The target was contactin-associated protein-like 3, isoform X1, from Boreoeutheria.

Target sequence: MASVAWAVLRVLLLLPTQTWSPVGAGNPPGDCDAPLASALPRSSFSSSSELSSSHGPGFSRLNRRDGAGGWTPLVSNKYQWLQIDLGERMEVTAVATQGGYGSSDWVTSYLLMFSDGGRNWKQYRREESIWGFPGNTNADSVVHYRLQPPFEARFLRFLPLAWNPRGRIGMRIEVYGCAYSKWPLLPV

Starting minibinder sequence: MKKLSKEERKKLIEKVKERVKEKYPGKKVEVLDVPSPNGDMEVLVFVEDDDGDVPLYYVLDLNKDPVVAKVIYINTGEKEIEYYDI

Predicted structure:
Amino acid sequence: MASVAWAVLRVLLLLPTQTWSPVGAGNPPGDCDAPLASALPRSSFSSSSELSSSHGPGFSRLNRRDGAGGWTPLVSNKYQWLQIDLGERMEVTAVATQGGYGSSDWVTSYLLMFSDGGRNWKQYRREESIWGFPGNTNADSVVHYRLQPPFEARFLRFLPLAWNPRGRIGMRIEVYGCAYSKWPLLPV
Amino acid sequence: MKKLSKEERKKLIEKVKERVKEKYPGKKVEVLDVPSPNGDMEVLVFVEDDDGDVPLYYVLDLNKDPVVAKVIYINTGEKEIEYYDI
């Protein structure tokens, strides 16, 4: 049954073809850990800059190999960001990162910022301190972190702090969560 | 290339924080000393505005007299220059 879709989806496919509408809608049972980025179009991804048209943010989905195999900014420095628009306010419970496929380009630590409107951003904190995530140590291993605490937001930015000194910033990402549960619209 | 003691770095970080508070009176300011591979001093600054956090990098060239800071507004890419007496 799935075999016909397998060949077509090899490039797309470490994530199932689930839409997050069925997983994210209607407040799923207690897990809240669906991949949110894998189903989004390339237009949901943006960045501060890109090294080339093949290194753009649209190539930054986890486990994908298309383009140059991940996002790389024009210049590898600490002032760059990779952004994802989840399309609506979501509960965000985990993140994962990879480096650039087939490259020496990977981020070894990063900050996470989030926003509802894409203009005003909050910095992710643990125990009320700015939290820097340890990142990748190679191009292809997935490094995953449960967020403690989780947050609710529409937009996220990954801000690289350090990367492979023998390479560049290279990044693929996933964001995990579920639809932000709203009870029926309440009168103001 | 000048290398600062831990105490000298702490004092310079406090000068940066003080200057930021002058720019953004009444705003909460958080600073983080960020490792730099080239011996430059980099300070990550968050200014808590009414509507969220504004991330700034202060990149201090300690080989200059006075010390030159390149201030980078991460979200917009805007840049400024500041000078510090050490």

All structures and binding outcomes here were predicted by a model that scores the interface, and none was measured.

The first mutant, E42L, was far inferior by the score to the starting design, which remained the incumbent. On the binder's second strand, E42 had lain against target K78 and formed a salt bridge with it. With leucine there, the model could not place the binder reliably. Leucine offers a nonpolar surface but no charge, so the lost pairing with the lysine was a likely cause.

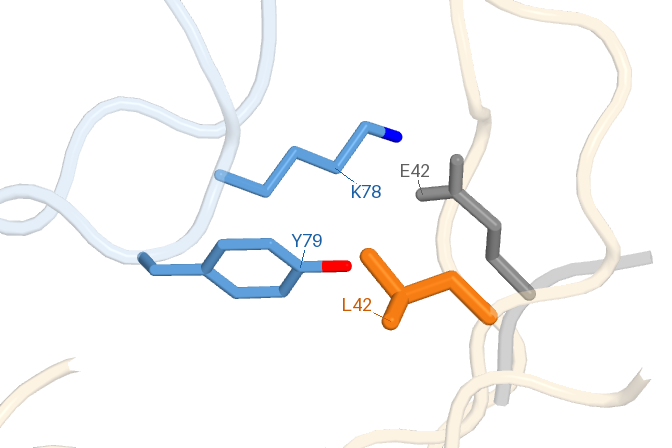
Close-up of E42L, with the old side chain in gray, the new one in orange and target K78 and Y79 in blue. The close-ups each come from a single predicted structure, whose polar contacts are dashed; the text counts only contacts that most of the models share.

Y57F, on the third strand, left the score about level and was not kept. Phenylalanine rested against target K78 and Y79 just as tyrosine had, suggesting that the hydroxyl contributed little.

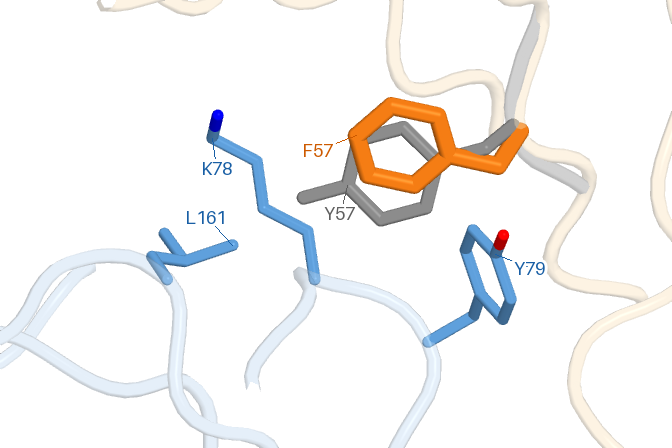
Y57F beside target K78, Y79 and L161.

V34T+D53Y+K79I was far superior by the score and became the incumbent. On the third strand, binder D53 had made a salt bridge with target R125 and a hydrogen bond to the backbone of Q123. Tyrosine gave these up and lay against Q123, while preserving the backbone-to-backbone hydrogen bond with target W121. In a binder loop, T34 only grazed target K78 and L161, where valine had sat firmly against K78. Binder position 79, on the fifth strand, had no lasting contact before or after.

Elsewhere, binder L44 gained contact with target L159, and binder D49 and N75 gained hydrogen bonds to target N120 and R119, respectively. Binder F46 lost target L111, and binder P55 lost M113. An aromatic side chain may have suited the edge of the target's strand, but no single substitution could be credited.

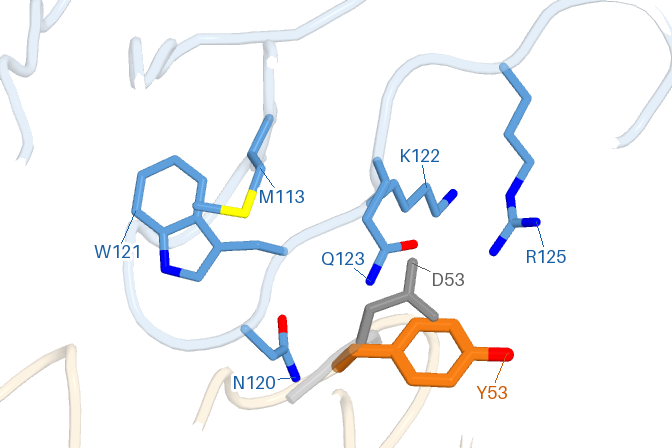
D53Y among target M113, N120, W121, K122, Q123 and R125.

With G52F, on the third strand, the design became far inferior by the score. Glycine had brushed target N120, W121 and K122, and the much larger phenylalanine managed only light contact with the first two. Binder L44 lost target L159, binder D49 lost its hydrogen bond to target N120, and binder K28 came near the similarly charged target R125. The ring seemed to have disturbed the surrounding fit, despite some new contacts elsewhere.

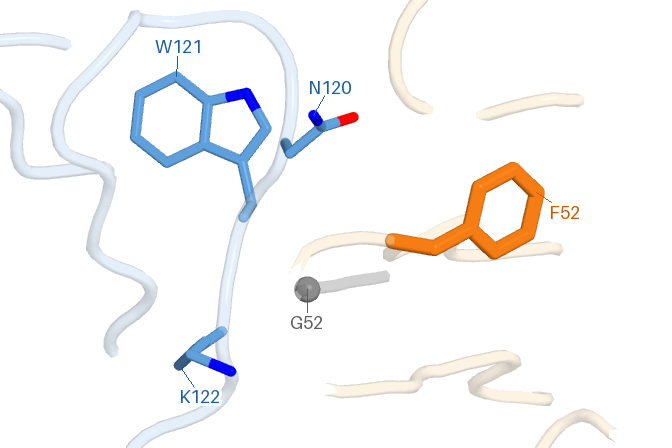
G52F next to target N120, W121 and K122.

E22K+T34V+D50E proved inferior by the score. Restoring valine at binder position 34 restored close contact with target K78. Position 22, in the binder's first helix, stayed out of the interface, and loop position 50 skimmed target N120 with either acid. These contacts did not explain the decline.

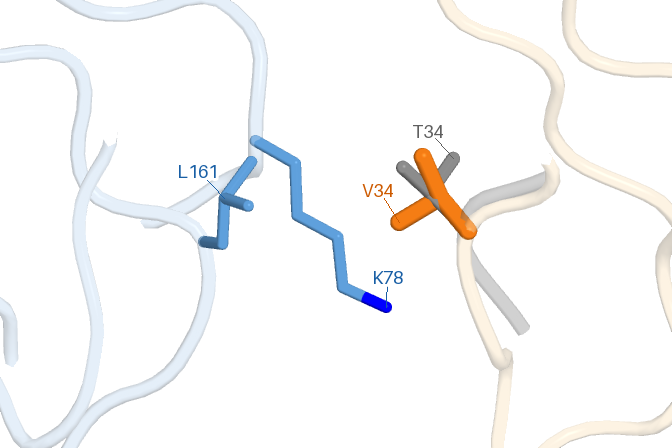
T34V with target K78 and L161.

The score put P35V+E42M+N75Q far below the incumbent. Binder P35 had made a backbone hydrogen bond to target K78, which E42 touched only lightly in this incumbent. In another binder loop, N75 had hydrogen-bonded to target R157 and the backbone of R119. The mutant had no dependable bound arrangement. Losing proline's rigidity, removing a charge or lengthening the amide side chain could each have contributed.

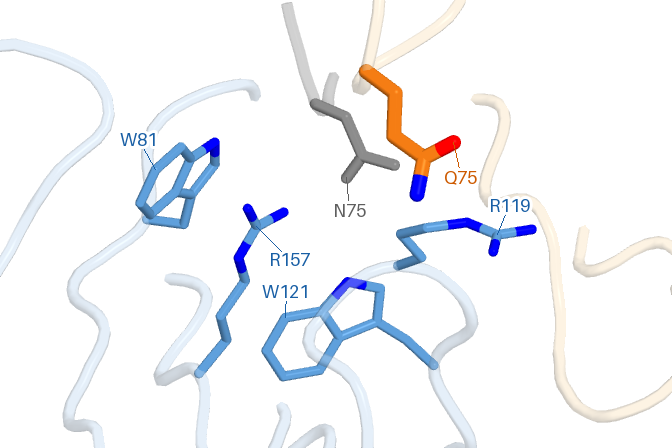
N75Q near target W81, R119, W121 and R157.

Next came T34I+Y53D+L56A, which was inferior by the score. Aspartate at binder position 53 contacted target N120 and formed a salt bridge with K122, replacing tyrosine's contact with Q123 and the backbone bond to W121. Binder I34 leaned on target L161, while third-strand position 56 had no persistent contact in either form. The whole binder shifted, and P35 lost its bond to target K78. The result was consistent with a useful role for Y53, although the accompanying substitutions left that unproven.

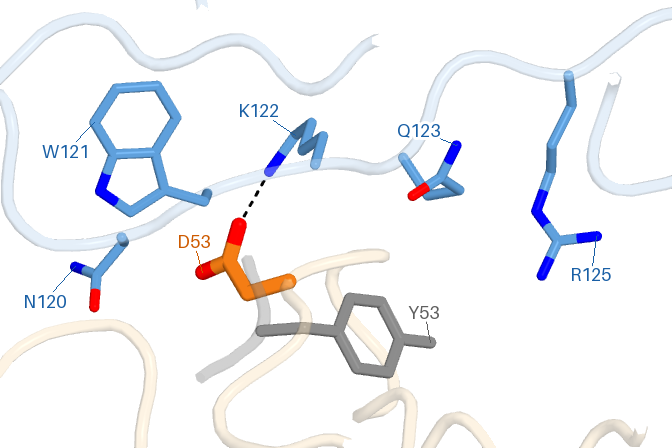
Y53D alongside target N120, W121, K122, Q123 and R125.

E48Y, on the second strand, came out far inferior by the score. The glutamate had made no regular contact with the target, whereas tyrosine hydrogen-bonded to target Q123. However, the binder moved: its F46 left target M113 and Q123 for L159, and its L44 left L159 for K78. The new hydrogen bond apparently did not make up for this rearrangement.

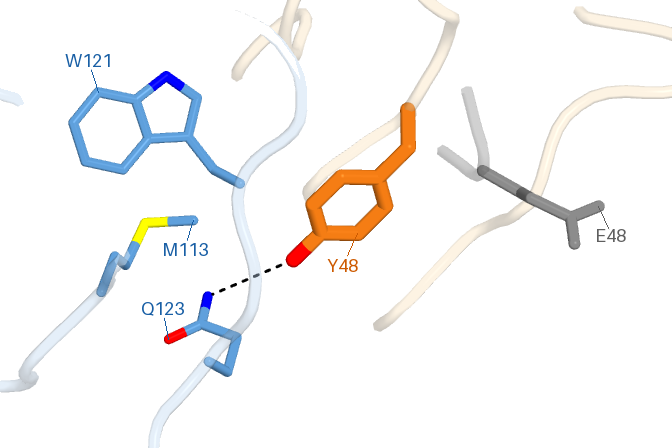
E48Y with target M113, W121 and Q123.

By the score, P35I+D49Y+I72V was far inferior, and the model found no convincing way to dock it. In the incumbent, binder P35 had bonded through the backbone to target K78, and fourth-strand I72 had rested on target Y79. Binder D49, on the second strand, had made a salt bridge with target R119 and a backbone hydrogen bond to N120. Tyrosine could not supply that charge and valine offered less nonpolar surface, but their effects could not be separated from that of losing the proline.

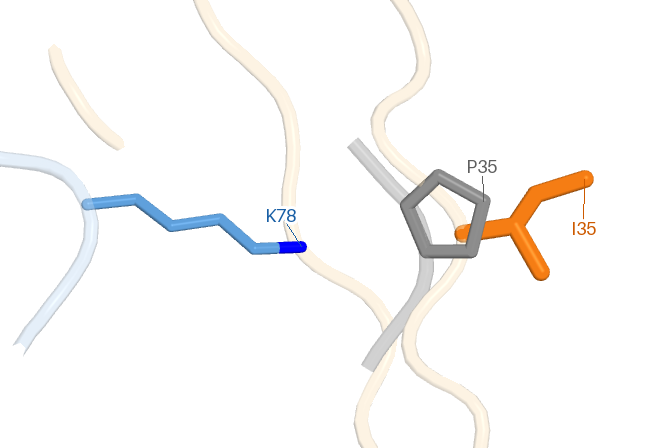
P35I beside target K78.

The mutant Y53F+I72E+N75G was far inferior by the score, with its position on the target left uncertain. Phenylalanine could in principle have preserved the contacts of binder Y53 with target W121 and Q123. More plausible liabilities were a charge in place of the isoleucine that had met target Y79, and the removal of the asparagine side chain near target R119 and R157. Neither was tested alone.

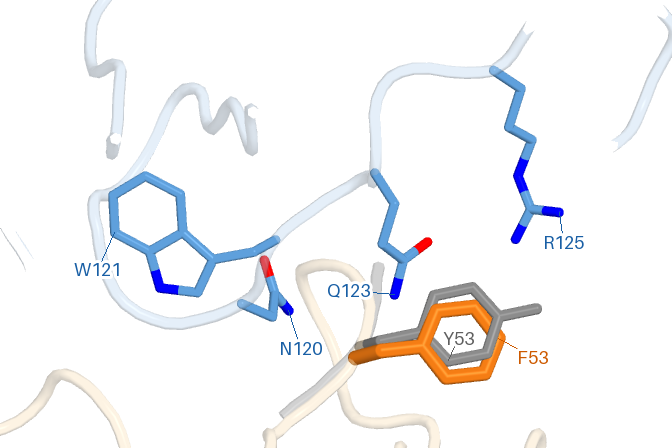
Y53F, with the mutant laid onto the earlier design's pose, near target N120, W121, Q123 and R125.

L32M+E42G+I72P also ranked far inferior by the score. On the binder's first strand, L32 had made nonpolar contact with target L111, while binder E42 had grazed target K78 and I72 had met target Y79. No trustworthy complex emerged for comparison. Glycine and proline both tend to destabilize strands, so damage to the binder's own sheet was one possible explanation.

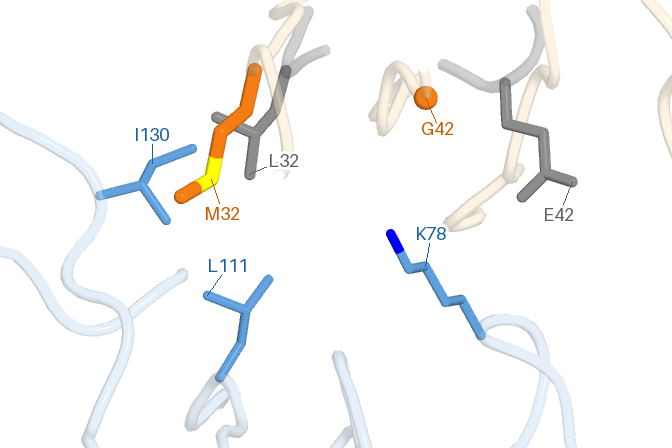
L32M and E42G with target K78, L111 and I130.

For K27Y, in a binder loop, the result was far inferior by the score. Neither residue engaged the target consistently. Binder D49 lost its hydrogen bond to target N120 and binder F46 lost target M113, while binder E30 gained contact with target I130. Any effect appeared indirect, and the contacts gave no clear reason for its size.

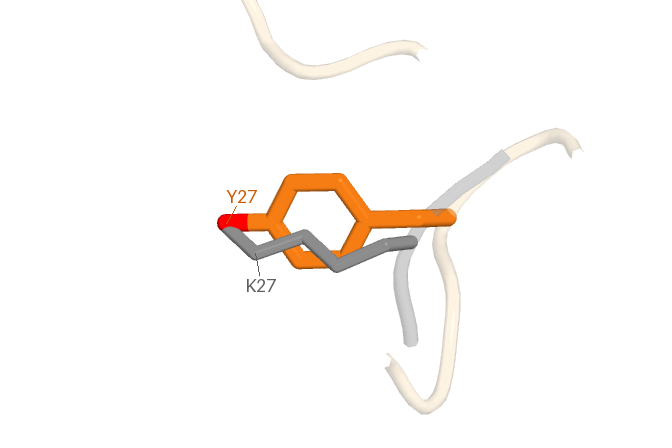
K27Y, with no target residue close enough to be drawn.

G52S gave a design far inferior by the score. Serine pressed more closely on target N120 than glycine had, but binder L44 lost target L159 and binder F46 lost target M113 and Q123. New contacts by binder T34, F46 and I74 evidently did not compensate. Since a small polar side chain and a large aromatic one both fared badly, position 52 probably depended on glycine's minimal size or backbone freedom.

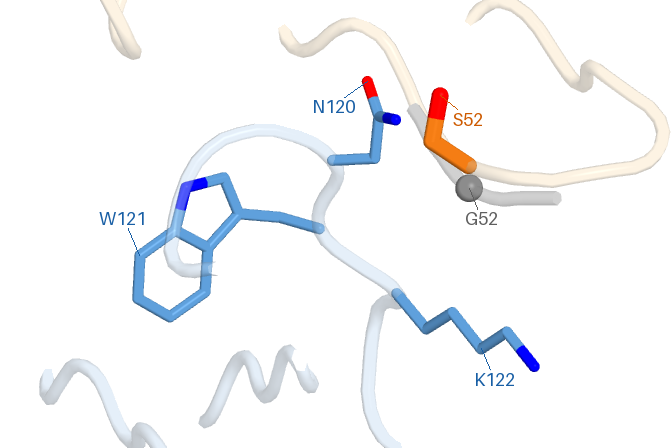
G52S next to target N120, W121 and K122.

N75D was roughly equal to the incumbent by the score and was not carried forward. Asparagine's hydrogen bonds to target R157 and the R119 backbone gave way to a salt bridge with R157. An acid suited the neighboring arginine, and the exchange appeared to be an even one.

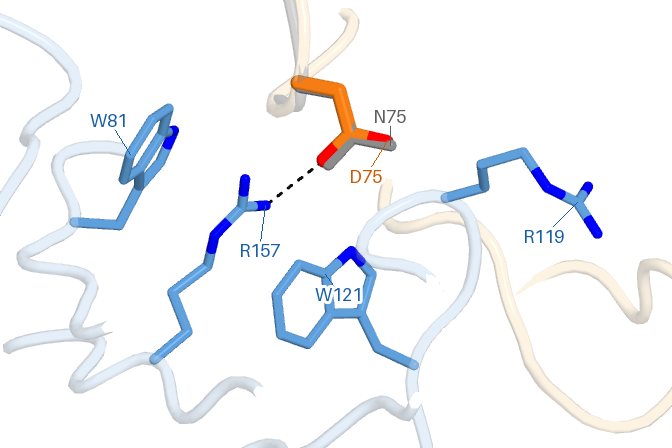
N75D near target W81, R119, W121 and R157.

The loop substitution S36V was far inferior by the score. Serine and valine both made only glancing contact with target K78. Binder Y53 gained a hydrogen bond to target R125, while binder D49 lost its bond to target N120. A branched, nonpolar residue may have altered the loop's shape, but the local contacts did not account for the drop.

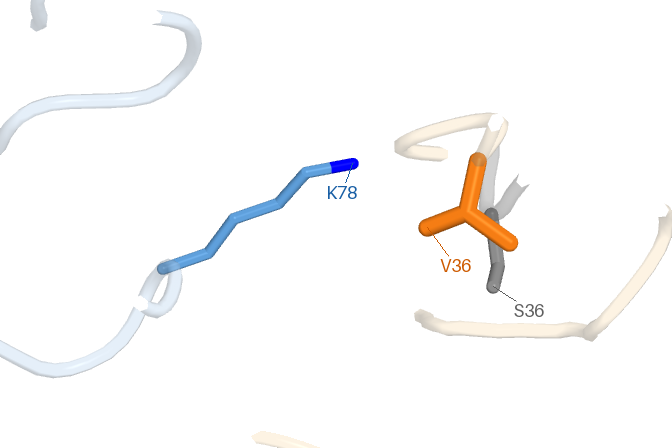
S36V beside target K78.

Y57M was superior by the score and replaced the incumbent. Methionine kept this third-strand position against target K78 and Y79, and binder T34 and E42 both closed in on K78. Given that phenylalanine had changed little in the starting design, a slimmer, flexible side chain may have let these neighbors settle around the lysine better than a ring did. Binder F46 lost target M113 here too, so that loss alone was an unlikely explanation for the earlier declines.

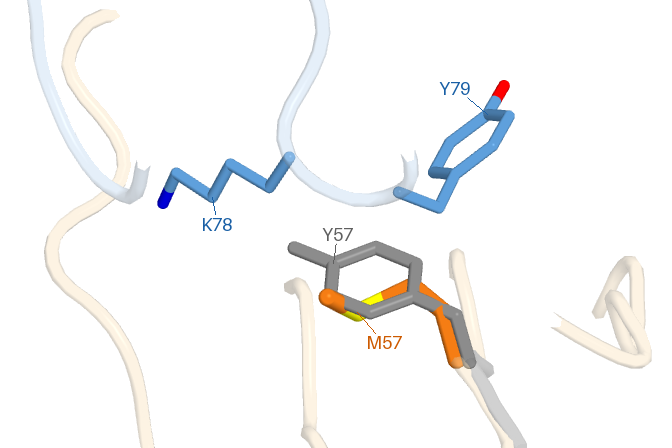
Y57M with target K78 and Y79.

The best design overall carried V34T+D53Y+Y57M+K79I. It was far superior to the start by the score, and its interface was predicted with confidence.

Final sequence: MKKLSKEERKKLIEKVKERVKEKYPGKKVEVLDTPSPNGDMEVLVFVEDDDGYVPLMYVLDLNKDPVVAKVIYINTGEIEIEYYDI

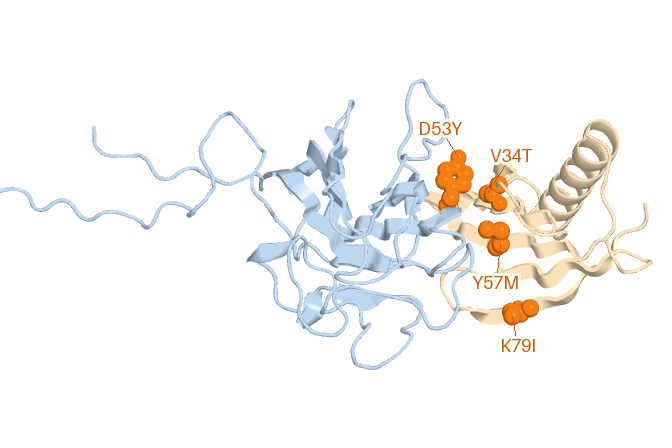
The whole final complex, with the target in pale blue, the binder in pale orange and the side chains that differ from the start as orange spheres.

The predictions favored a binder that surrounded target K78 and Y79 with both polar and nonpolar partners. Target K78 received a salt bridge from binder E42, a hydrogen bond from T34 and a backbone hydrogen bond from P35. Binder M57 lay against both target residues, with methionine preferred to tyrosine. The nonpolar binder residues I72 and I74 covered target Y79, and I74 also made a backbone hydrogen bond to target W81.

Along target R119 to R125, the favored arrangement had glycine at binder position 52 and tyrosine at 53, whose backbone paired with target W121. Binder D49 bonded to target N120, binder E30 supplied an acid for target R125, and either asparagine or aspartate at binder position 75 served target R157. Hydrophobic side chains completed the interface, with binder L32 on target L111, L44 on L159, and F46 on Q123 and I130.

The predictions disfavored replacing the acid at binder position 42 with leucine, adding a side chain at 52, placing valine at 36, or introducing tyrosine at 27 or 48. Changes to binder P35 and I72 also fared badly, though only tested in combinations. Positions with little direct contact were therefore not necessarily free to vary, and a new contact was a poor guide to predicted binding when the rest of the interface moved with it.